# Minibinder mutations against a Bacteroides bL12 C-terminal domain protein

Target, the large ribosomal subunit protein bL12 C-terminal domain-containing protein from Bacteroides (possibly a single domain of it): MFSSCSNEENVIDSDENSVEFIDQSKQFDNEDRSTYNIILVGLQNPDYKTRVMLEIKKLFMYDLKTAKYLVEQAPSFLGKTTTEASSWYVSRLVDAGAKVRLE

Starting binder, a 76-residue minibinder with two helices: MKKIIRILRSIIKILEKIQEEILDIILKLEEKAEKKKDKETIKLIIEGEIYLDILADIQEFLGKILDKLEEEEEEE

Folding the sequences together gives this model.
């Protein structure tokens, strides 16, 4: 039995990468801070693909075909969120089995 | 206990494959329903999406059980 699972998955495997936050390199830009881009980086486990697709469909109101495409083409853009809602979106996606990043 | 963990991993993997097959069937039914608006086909699509959600919930529950069992095995 493979312990390393054929390794097809390693994205960035550094084990501790459970959450990535916004790049703070431009804190002087006073822009409209209203939004972040939510990027699907990949899946925590390939066996959670459909569960992640269903959550994406529910959160962003996509149809099934679009949600499937977005998961299969990761890294992919899922949608935008406000600063206030961002933790809710991230929490729901991670609980479903996704790896996500806010930009 | 290791045997149970392997069985659960297999069940979770099988559930994912079943969900993928059901999803493919639903997508084909949607194509059919666009060409011929058959009420029975549309009903099957709606019901299929509901059952797909239920299967995903069951798989998530089993995954929580698996995570707990794996933590206990690693302590020893």
């Amino acid at each position: 039995m493979f312990s390393s699972c054929s390794n097809e998955e390693n994205v960035i495997d550094s084990d501790e990468n459970s959450v990535e936050f916004i790049d703070q390199s431009k804190q002087f830009d006073n822009e409209d801070r209203s939004t972040y881009n939510i990027i699907l980086v990949g899946l925590q486990n390939p066996d959670y693909k459909t569960r992640v697709m269903l959550e994406i469909k529910k959160l962003f109101m996509y149809d099934l075909k679009t949600a499937k495409y977005l998961v299969e083409q990761a890294p992919s853009f899922l949608g935008k969120t406000t600063t206030e809602a961002s933790s809710w979106y991230v929490s729901r996606l991670v609980d479903a089995g996704a790896k996500v990043r806010l930009e | 206990m290791k045997k149970i963990i392997r069985i659960l991993r297999s069940i979770i993997k099988i559930l994912e494959k079943i969900q993928e097959e059901i999803l493919d069937i639903i997508l084909k039914l949607e194509e059919k329903a666009e060409k011929k608006k058959d009420k029975e086909t549309i009903k099957l699509i709606i019901e299929g999406e509901i059952y797909l959600d239920i299967l995903a919930d069951i798989q998530e529950f089993l995954g929580k059980i698996l995570d707990k069992l794996e933590e206990e095995e690693e302590e020893e």

The site comprised the target's loop residues Pro46, Asp47 and Tyr48 and its helical residues Lys49, Thr50, Arg51, Met53, Leu54, Lys57, Lys58, Leu64, Lys65 and Lys68. It was rich in positive charge, with hydrophobic side chains in between.

All structures and binding outcomes here were computational estimates, and none was measured. The starting binder could not be placed reliably on the target. Each step applied mutations to the incumbent, the top-ranked binder at that point, and was compared with it.

Step 1. p.Asp24Glu left predicted affinity essentially unchanged. The longer acidic side chain on the binder's first helix only grazed target Lys68, without forming a salt bridge. The starting binder remained the incumbent.

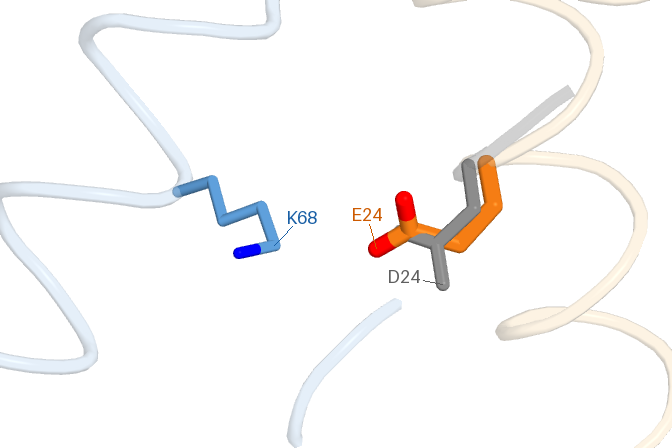
Binder p.Asp24Glu near target Lys68, with the old side chain in gray, the new one in orange and target residues in blue. Each close-up shows one of several predicted models, with close polar atoms joined by dashes; the text goes by what most predictions agree on, which may be fewer bonds.

Step 2. p.Asp24Trp ranked worse. Neither version had a dependable placement, so contacts could not explain the drop. A bulky aromatic may have suited this position less than either acid, and it was not kept.

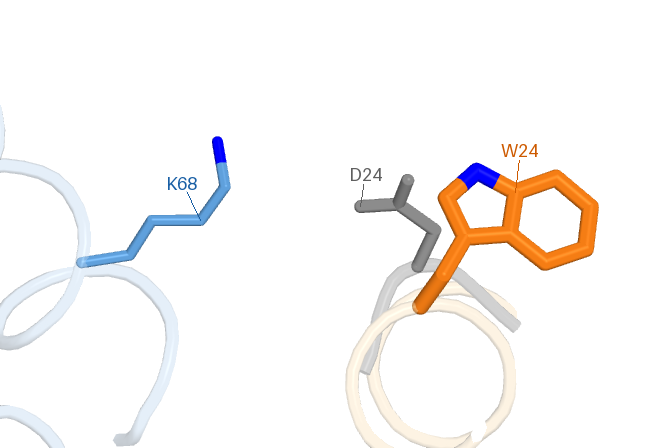
Binder p.Asp24Trp with target Lys68.

Step 3. p.Glu16Asp+p.Glu49Trp underperformed in silico. It shortened an acid on the binder's first helix and replaced one on the second with a large ring. The binding geometry was uncertain both before and after, leaving the cause unresolved, and both mutations were dropped.

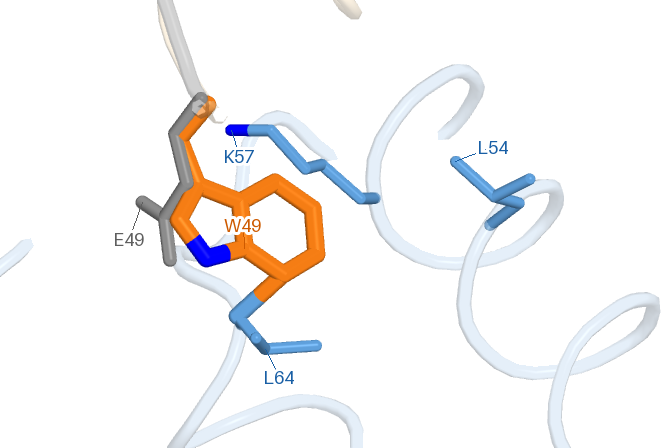
Binder p.Glu49Trp with target Leu54, Lys57 and Leu64, the old binder laid onto the new pose.

Step 4. p.Asp57Gly+p.Gln59Asn was predicted to boost binding. The binder now had a defined position, with its Asn59 resting against target Arg51 and its Gly57 making no consistent contact. The shorter amide may have fitted better beside the arginine, although the two mutations were not tested separately. This variant became the incumbent.

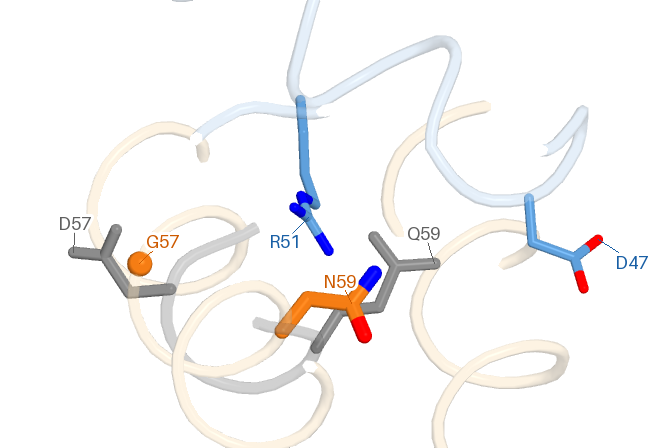
Binder p.Asp57Gly+p.Gln59Asn with target Asp47 and Arg51.

Step 5. With p.Ile12Glu+p.Glu60Asn, predicted affinity decreased. Binder Ile12 had brushed target Asp47 and Tyr48, and binder Glu60 had lain against target Arg51, but the variant could not be placed reliably. Adding an acid near the target's aspartate or removing one near its arginine could each have been unfavorable. Neither was retained.

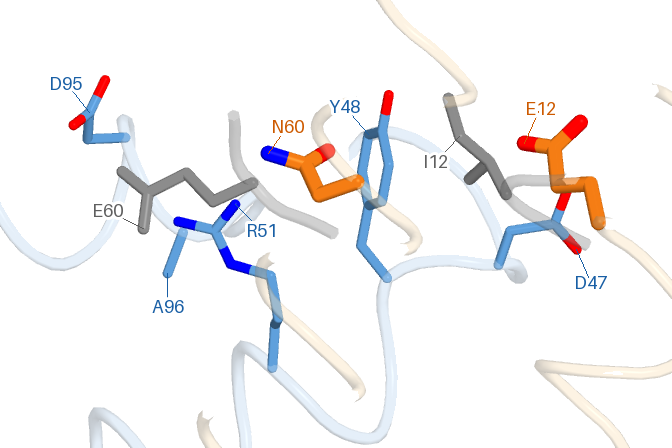
Binder p.Ile12Glu+p.Glu60Asn with target Asp47, Tyr48 and Arg51.

Step 6. p.Leu27Pro ranked far worse and was discarded. Binder Leu27 had nestled against target Leu64, Lys65 and Lys68, where a leucine can meet both another leucine and the hydrocarbon stems of lysines. With proline the placement became uncertain, probably because it offered less reach and disrupted the helix's backbone hydrogen bonding.

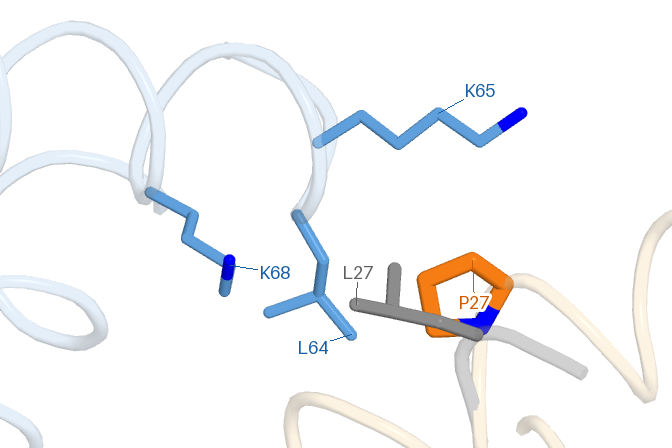
Binder p.Leu27Pro with target Leu64, Lys65 and Lys68, the variant laid onto the earlier design's pose.

Step 7. p.Asn59Tyr was predicted to diminish binding sharply. Binder Asn59 had sat against target Arg51, whereas the tyrosine variant had no trustworthy arrangement. The ring was probably too large for this spot, and the incumbent kept its asparagine.

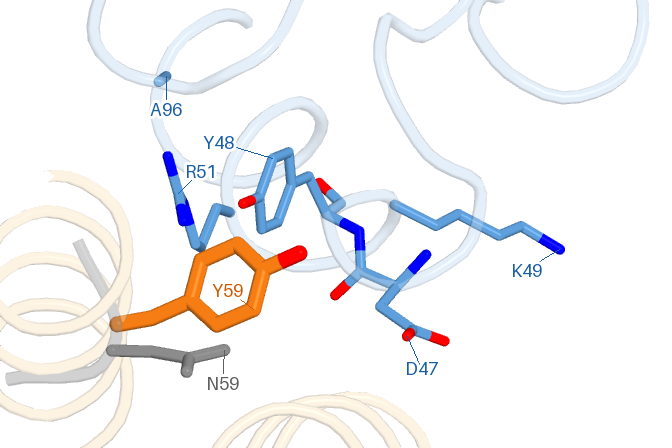
Binder p.Asn59Tyr with target Asp47, Tyr48 and Arg51, the variant laid onto the earlier design's pose.

Step 8. p.Leu27Val underperformed in silico, though less severely than proline had. The fit against target Leu64, Lys65 and Lys68 again gave way to an uncertain placement. Valine is shorter than leucine and less comfortable in a helix, so hydrophobicity alone appeared insufficient. Binder Leu27 stayed.

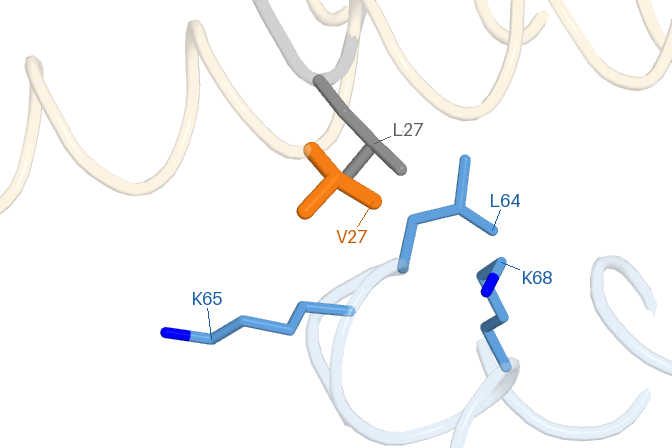
Binder p.Leu27Val with target Leu64, Lys65 and Lys68.

Step 9. p.Gln19Ser increased predicted affinity greatly. Binder Ser19 lay against target Thr50, as the glutamine had. The new contacts appeared on the other helix, where binder Asn59 gained hydrogen bonds to target Arg51 and the backbone of target Asp47. The smaller side chain may have let the binder settle into a better position for these bonds. This became the incumbent.

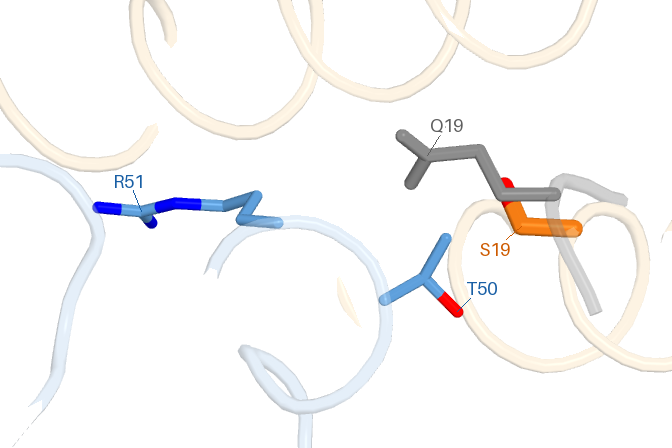
Binder p.Gln19Ser with target Thr50 and Arg51.

Step 10. p.Glu16Trp+p.Glu30Phe+p.Asp53Thr+p.Asn59Phe ranked far worse and was rejected. Binder Glu16 had fitted against target Asp47, Lys49 and Thr50, hydrogen bonding to the threonine's side chain and backbone. Binder Asp53 had formed a salt bridge with target Lys58, while binder Glu30 had only skimmed target Leu64. The variant had no reliable placement. Replacing the hydrogen-bonding binder Glu16 and Asn59 with aromatics was a plausible cause, though no mutation was isolated.

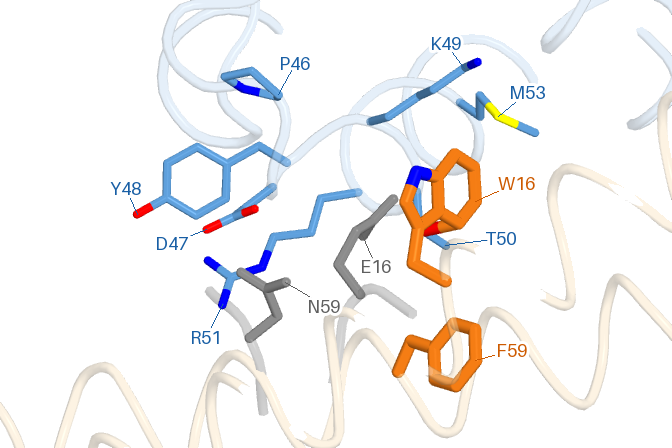
Binder p.Glu16Trp and p.Asn59Phe with target Asp47, Lys49, Thr50 and Arg51.

Step 11. p.Lys13Arg+p.Asp53Tyr ranked level with the incumbent. Binder Arg13 preserved the lysine's salt bridge with target Asp47. Binder Tyr53 traded the salt bridge to target Lys58 for contact with target Leu54, and binder Ile12 lost its hold on target Tyr48. Either these contacts mattered little or the changes offset each other. The pair was not adopted.

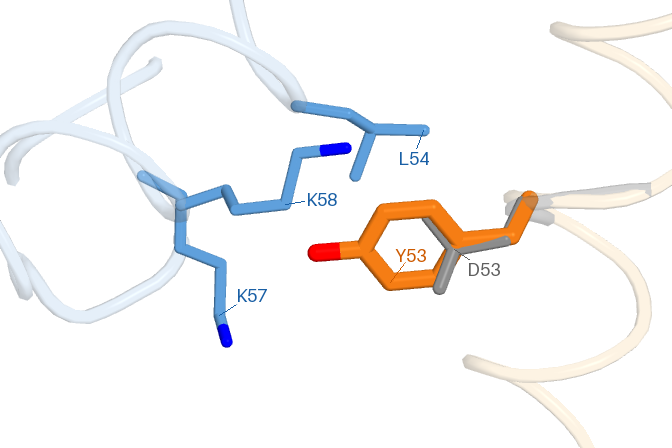
Binder p.Asp53Tyr with target Leu54, Lys57 and Lys58.

Step 12. For p.Glu16Ile+p.Leu27Glu, predicted affinity decreased steeply. The binder could no longer be positioned with confidence. Isoleucine could not reproduce binder Glu16's hydrogen bonds to target Thr50, and glutamate put a charge where binder Leu27 had met target Leu64. Either mismatch could have been responsible, and both were dropped.

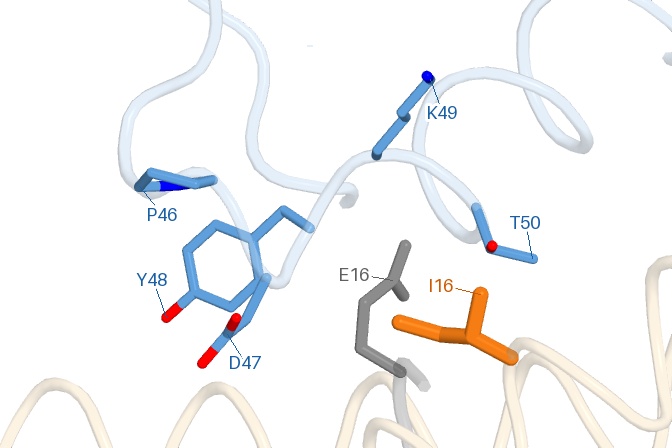
Binder p.Glu16Ile with target Asp47, Lys49 and Thr50.

Step 13. p.Glu60Ser underperformed heavily in silico. Binder Ser60 still lay against target Arg51, but binder Asn59 lost its hydrogen bond to that arginine. Binder Ile12 shifted from target Tyr48 to Asp47, and binder Ile26 gained contact with target Leu64. In this background, the acid may have helped hold the arginine in place for hydrogen bonding. The incumbent stood.

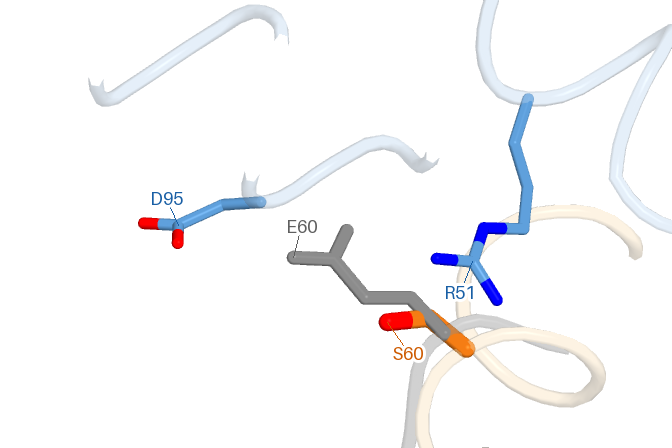
Binder p.Glu60Ser with target Arg51 and Asp95.

Step 14. p.Glu72Ile made no appreciable difference to predicted binding. Neither side chain, near the binder's C-terminus, engaged the target consistently. Contacts between binder Ile12 and target Tyr48 and between binder Glu49 and target Lys57 disappeared, suggesting that they contributed little. The mutation was not carried forward.

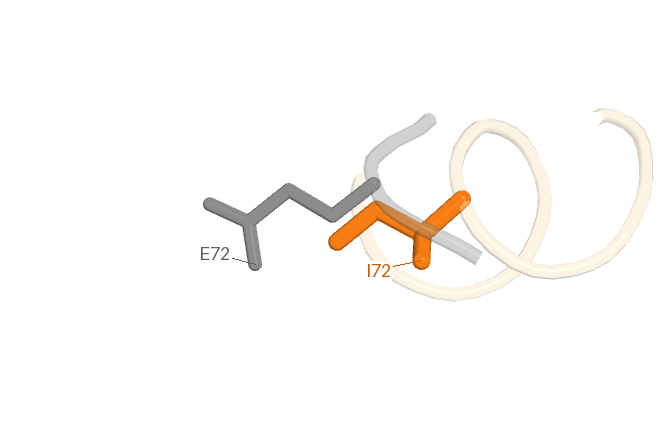
Binder p.Glu72Ile, with no target residue close enough to be drawn.

Step 15. p.Ser19Tyr+p.Glu30Lys+p.Glu49Pro+p.Glu60Leu was predicted to diminish binding greatly. The variant lacked a credible placement and was discarded. Tyrosine added bulk beside target Thr50, lysine brought positive charge toward an already basic surface, and leucine removed the acid beside target Arg51. Proline interrupted the second helix where binder Glu49 had paired with target Lys57 and touched target Leu64. These liabilities could not be separated.

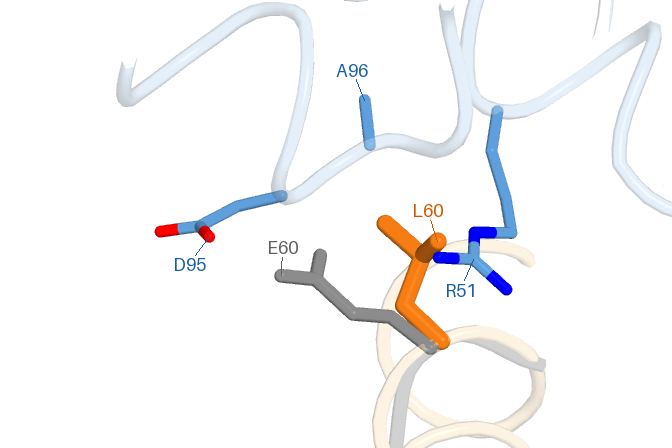
Binder p.Glu60Leu with target Arg51, Asp95 and Ala96, the variant laid onto the earlier design's pose.

Step 16. p.Lys13Arg+p.Leu23Val+p.Glu60Ser+p.Gly63Ser outperformed the incumbent in silico and replaced it. Binder Gly63 had scarcely reached target Tyr48, whereas Ser63 rested against it and hydrogen bonded to both it and target Arg51. Binder Arg13 kept the salt bridge to target Asp47, Val23 kept the leucine's contacts with target Met53, Leu64 and Lys68, and Ser60 only brushed target Arg51. Binder Ile26 gained contact with target Leu64, while binder Glu49 lost it and binder Ile12 loosened from target Tyr48. Since p.Glu60Ser alone had ranked far worse, its companions apparently compensated. The new hydrogen bonds offered one explanation, but p.Gly63Ser was never tested alone.

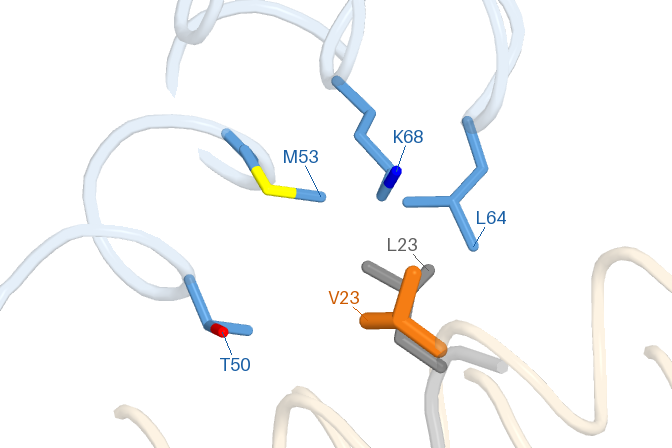
Binder p.Leu23Val with target Thr50, Met53, Leu64 and Lys68.

Step 17. With p.Glu47Lys+p.Gly57Asp, predicted affinity held steady. Neither binder position made lasting contact before or after, and the salt bridge from binder Asp53 to target Lys58 vanished without evident cost. Tolerance of the restored aspartate hinted that p.Gln59Asn had mattered more in step 4, although the background had since changed. The incumbent was retained.

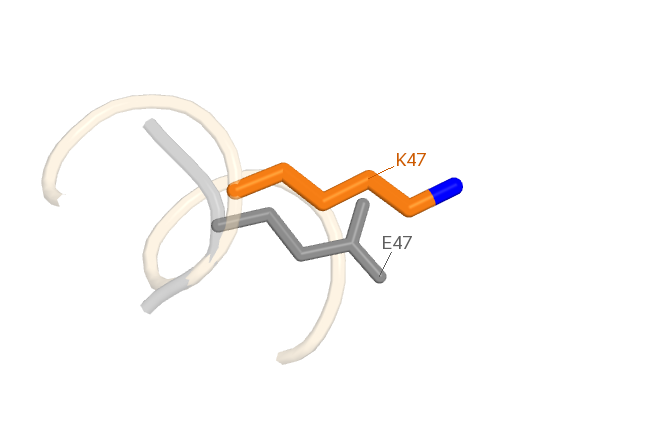
Binder p.Glu47Lys, with no target residue near enough to be drawn.

Step 18. p.Glu16Lys+p.Glu20Ala+p.Glu49Ile+p.Ala56Lys ranked far worse. No dependable placement remained, and the variant was set aside. Binder Glu20 had only grazed target Lys49 and Thr50, as binder Glu49 had target Lys57. More suspect were the lysines, which replaced binder Glu16 beside target Lys49 and Thr50 and binder Ala56 against target Arg51. Charge repulsion, crowding and lost hydrogen bonds may all have contributed.

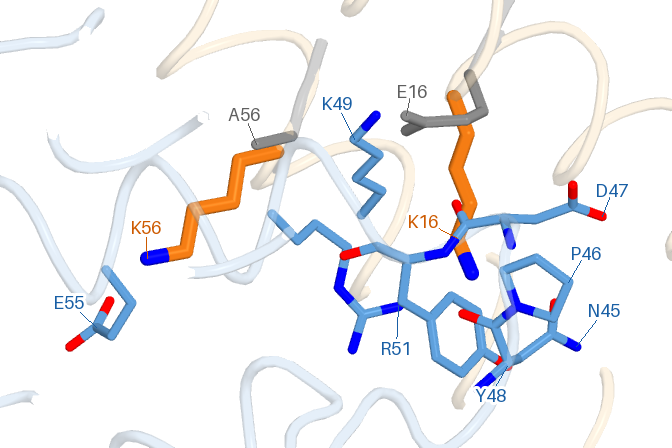
Binder p.Glu16Lys and p.Ala56Lys with target Asp47, Lys49 and Arg51, the variant laid onto the earlier design's pose.

Step 19. p.Ile12Leu+p.Ala56Tyr+p.Ser60Lys+p.Glu73Asp was predicted to diminish binding substantially. Binder Tyr56 extended beyond target Arg51 to Leu54 and Glu55, hydrogen bonding to the glutamate, but binder Lys60 sat near the like-charged target Arg92. Binder Leu12 and Asp73 made no consistent contact. Binder Asn59 lost its hydrogen bond to the backbone of target Asp47, and binder Glu16 and Ser63 lost their snug fit against target Lys49 and Tyr48, respectively. Bulk and repulsion may have displaced the binder, and nothing was kept.

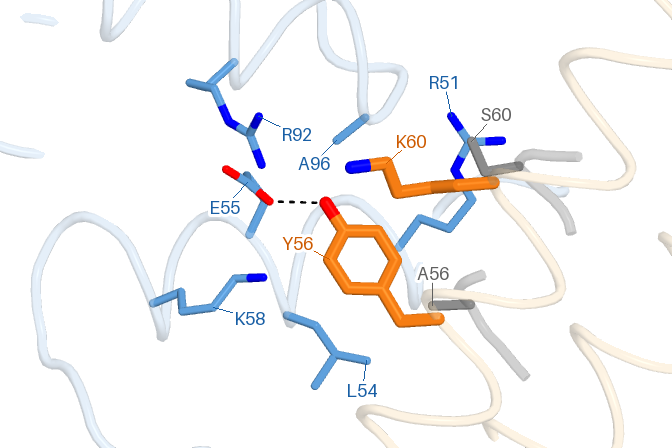
Binder p.Ala56Tyr and p.Ser60Lys with target Arg51, Leu54, Glu55 and Arg92.

The best design came from step 16. It ranked far better than the start and had a confidently predicted interface, carrying p.Lys13Arg+p.Gln19Ser+p.Leu23Val+p.Asp57Gly+p.Gln59Asn+p.Glu60Ser+p.Gly63Ser.

Final binder: MKKIIRILRSIIRILEKISEEIVDIILKLEEKAEKKKDKETIKLIIEGEIYLDILAGINSFLSKILDKLEEEEEEE

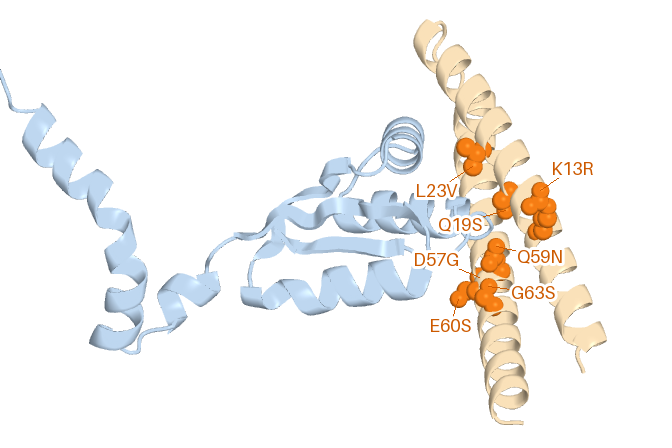
The whole final complex, with the target in pale blue, the binder in pale orange and side chains differing from the start as orange spheres.

The predictions favored a binder that met the target's Asp47 to Arg51 stretch with well-fitted polar side chains. On the first helix, that meant a base at binder position 13 for target Asp47, glutamate at 16 to hydrogen bond with target Thr50, and a small serine at 19 beside that threonine. On the second, it meant a compact alanine at 56 against target Arg51, asparagine at 59 for that arginine and the target Asp47 backbone, and serine at 63 for target Tyr48 and Arg51. Of these, only the choices at 19 and 59 were tested by single mutations.

The rest of the modelled interface was largely hydrophobic. Binder Val23, Ile26 and Leu27 gathered around target Leu64, with leucine preferred over valine or proline at 27, and binder Leu52 covered target Leu54. Salt bridges to target Lys57 and Lys58 appeared dispensable, and binder positions 47, 57 and 72 tolerated change.

The predictions disfavored proline within the helices, aromatics at binder positions 16, 19, 56 and 59, and added lysines facing this basic surface, though much of that evidence came from combined mutations. They also argued against giving up binder Glu60 on its own: serine there succeeded only in a combination that gave target Arg51 another hydrogen-bonding partner.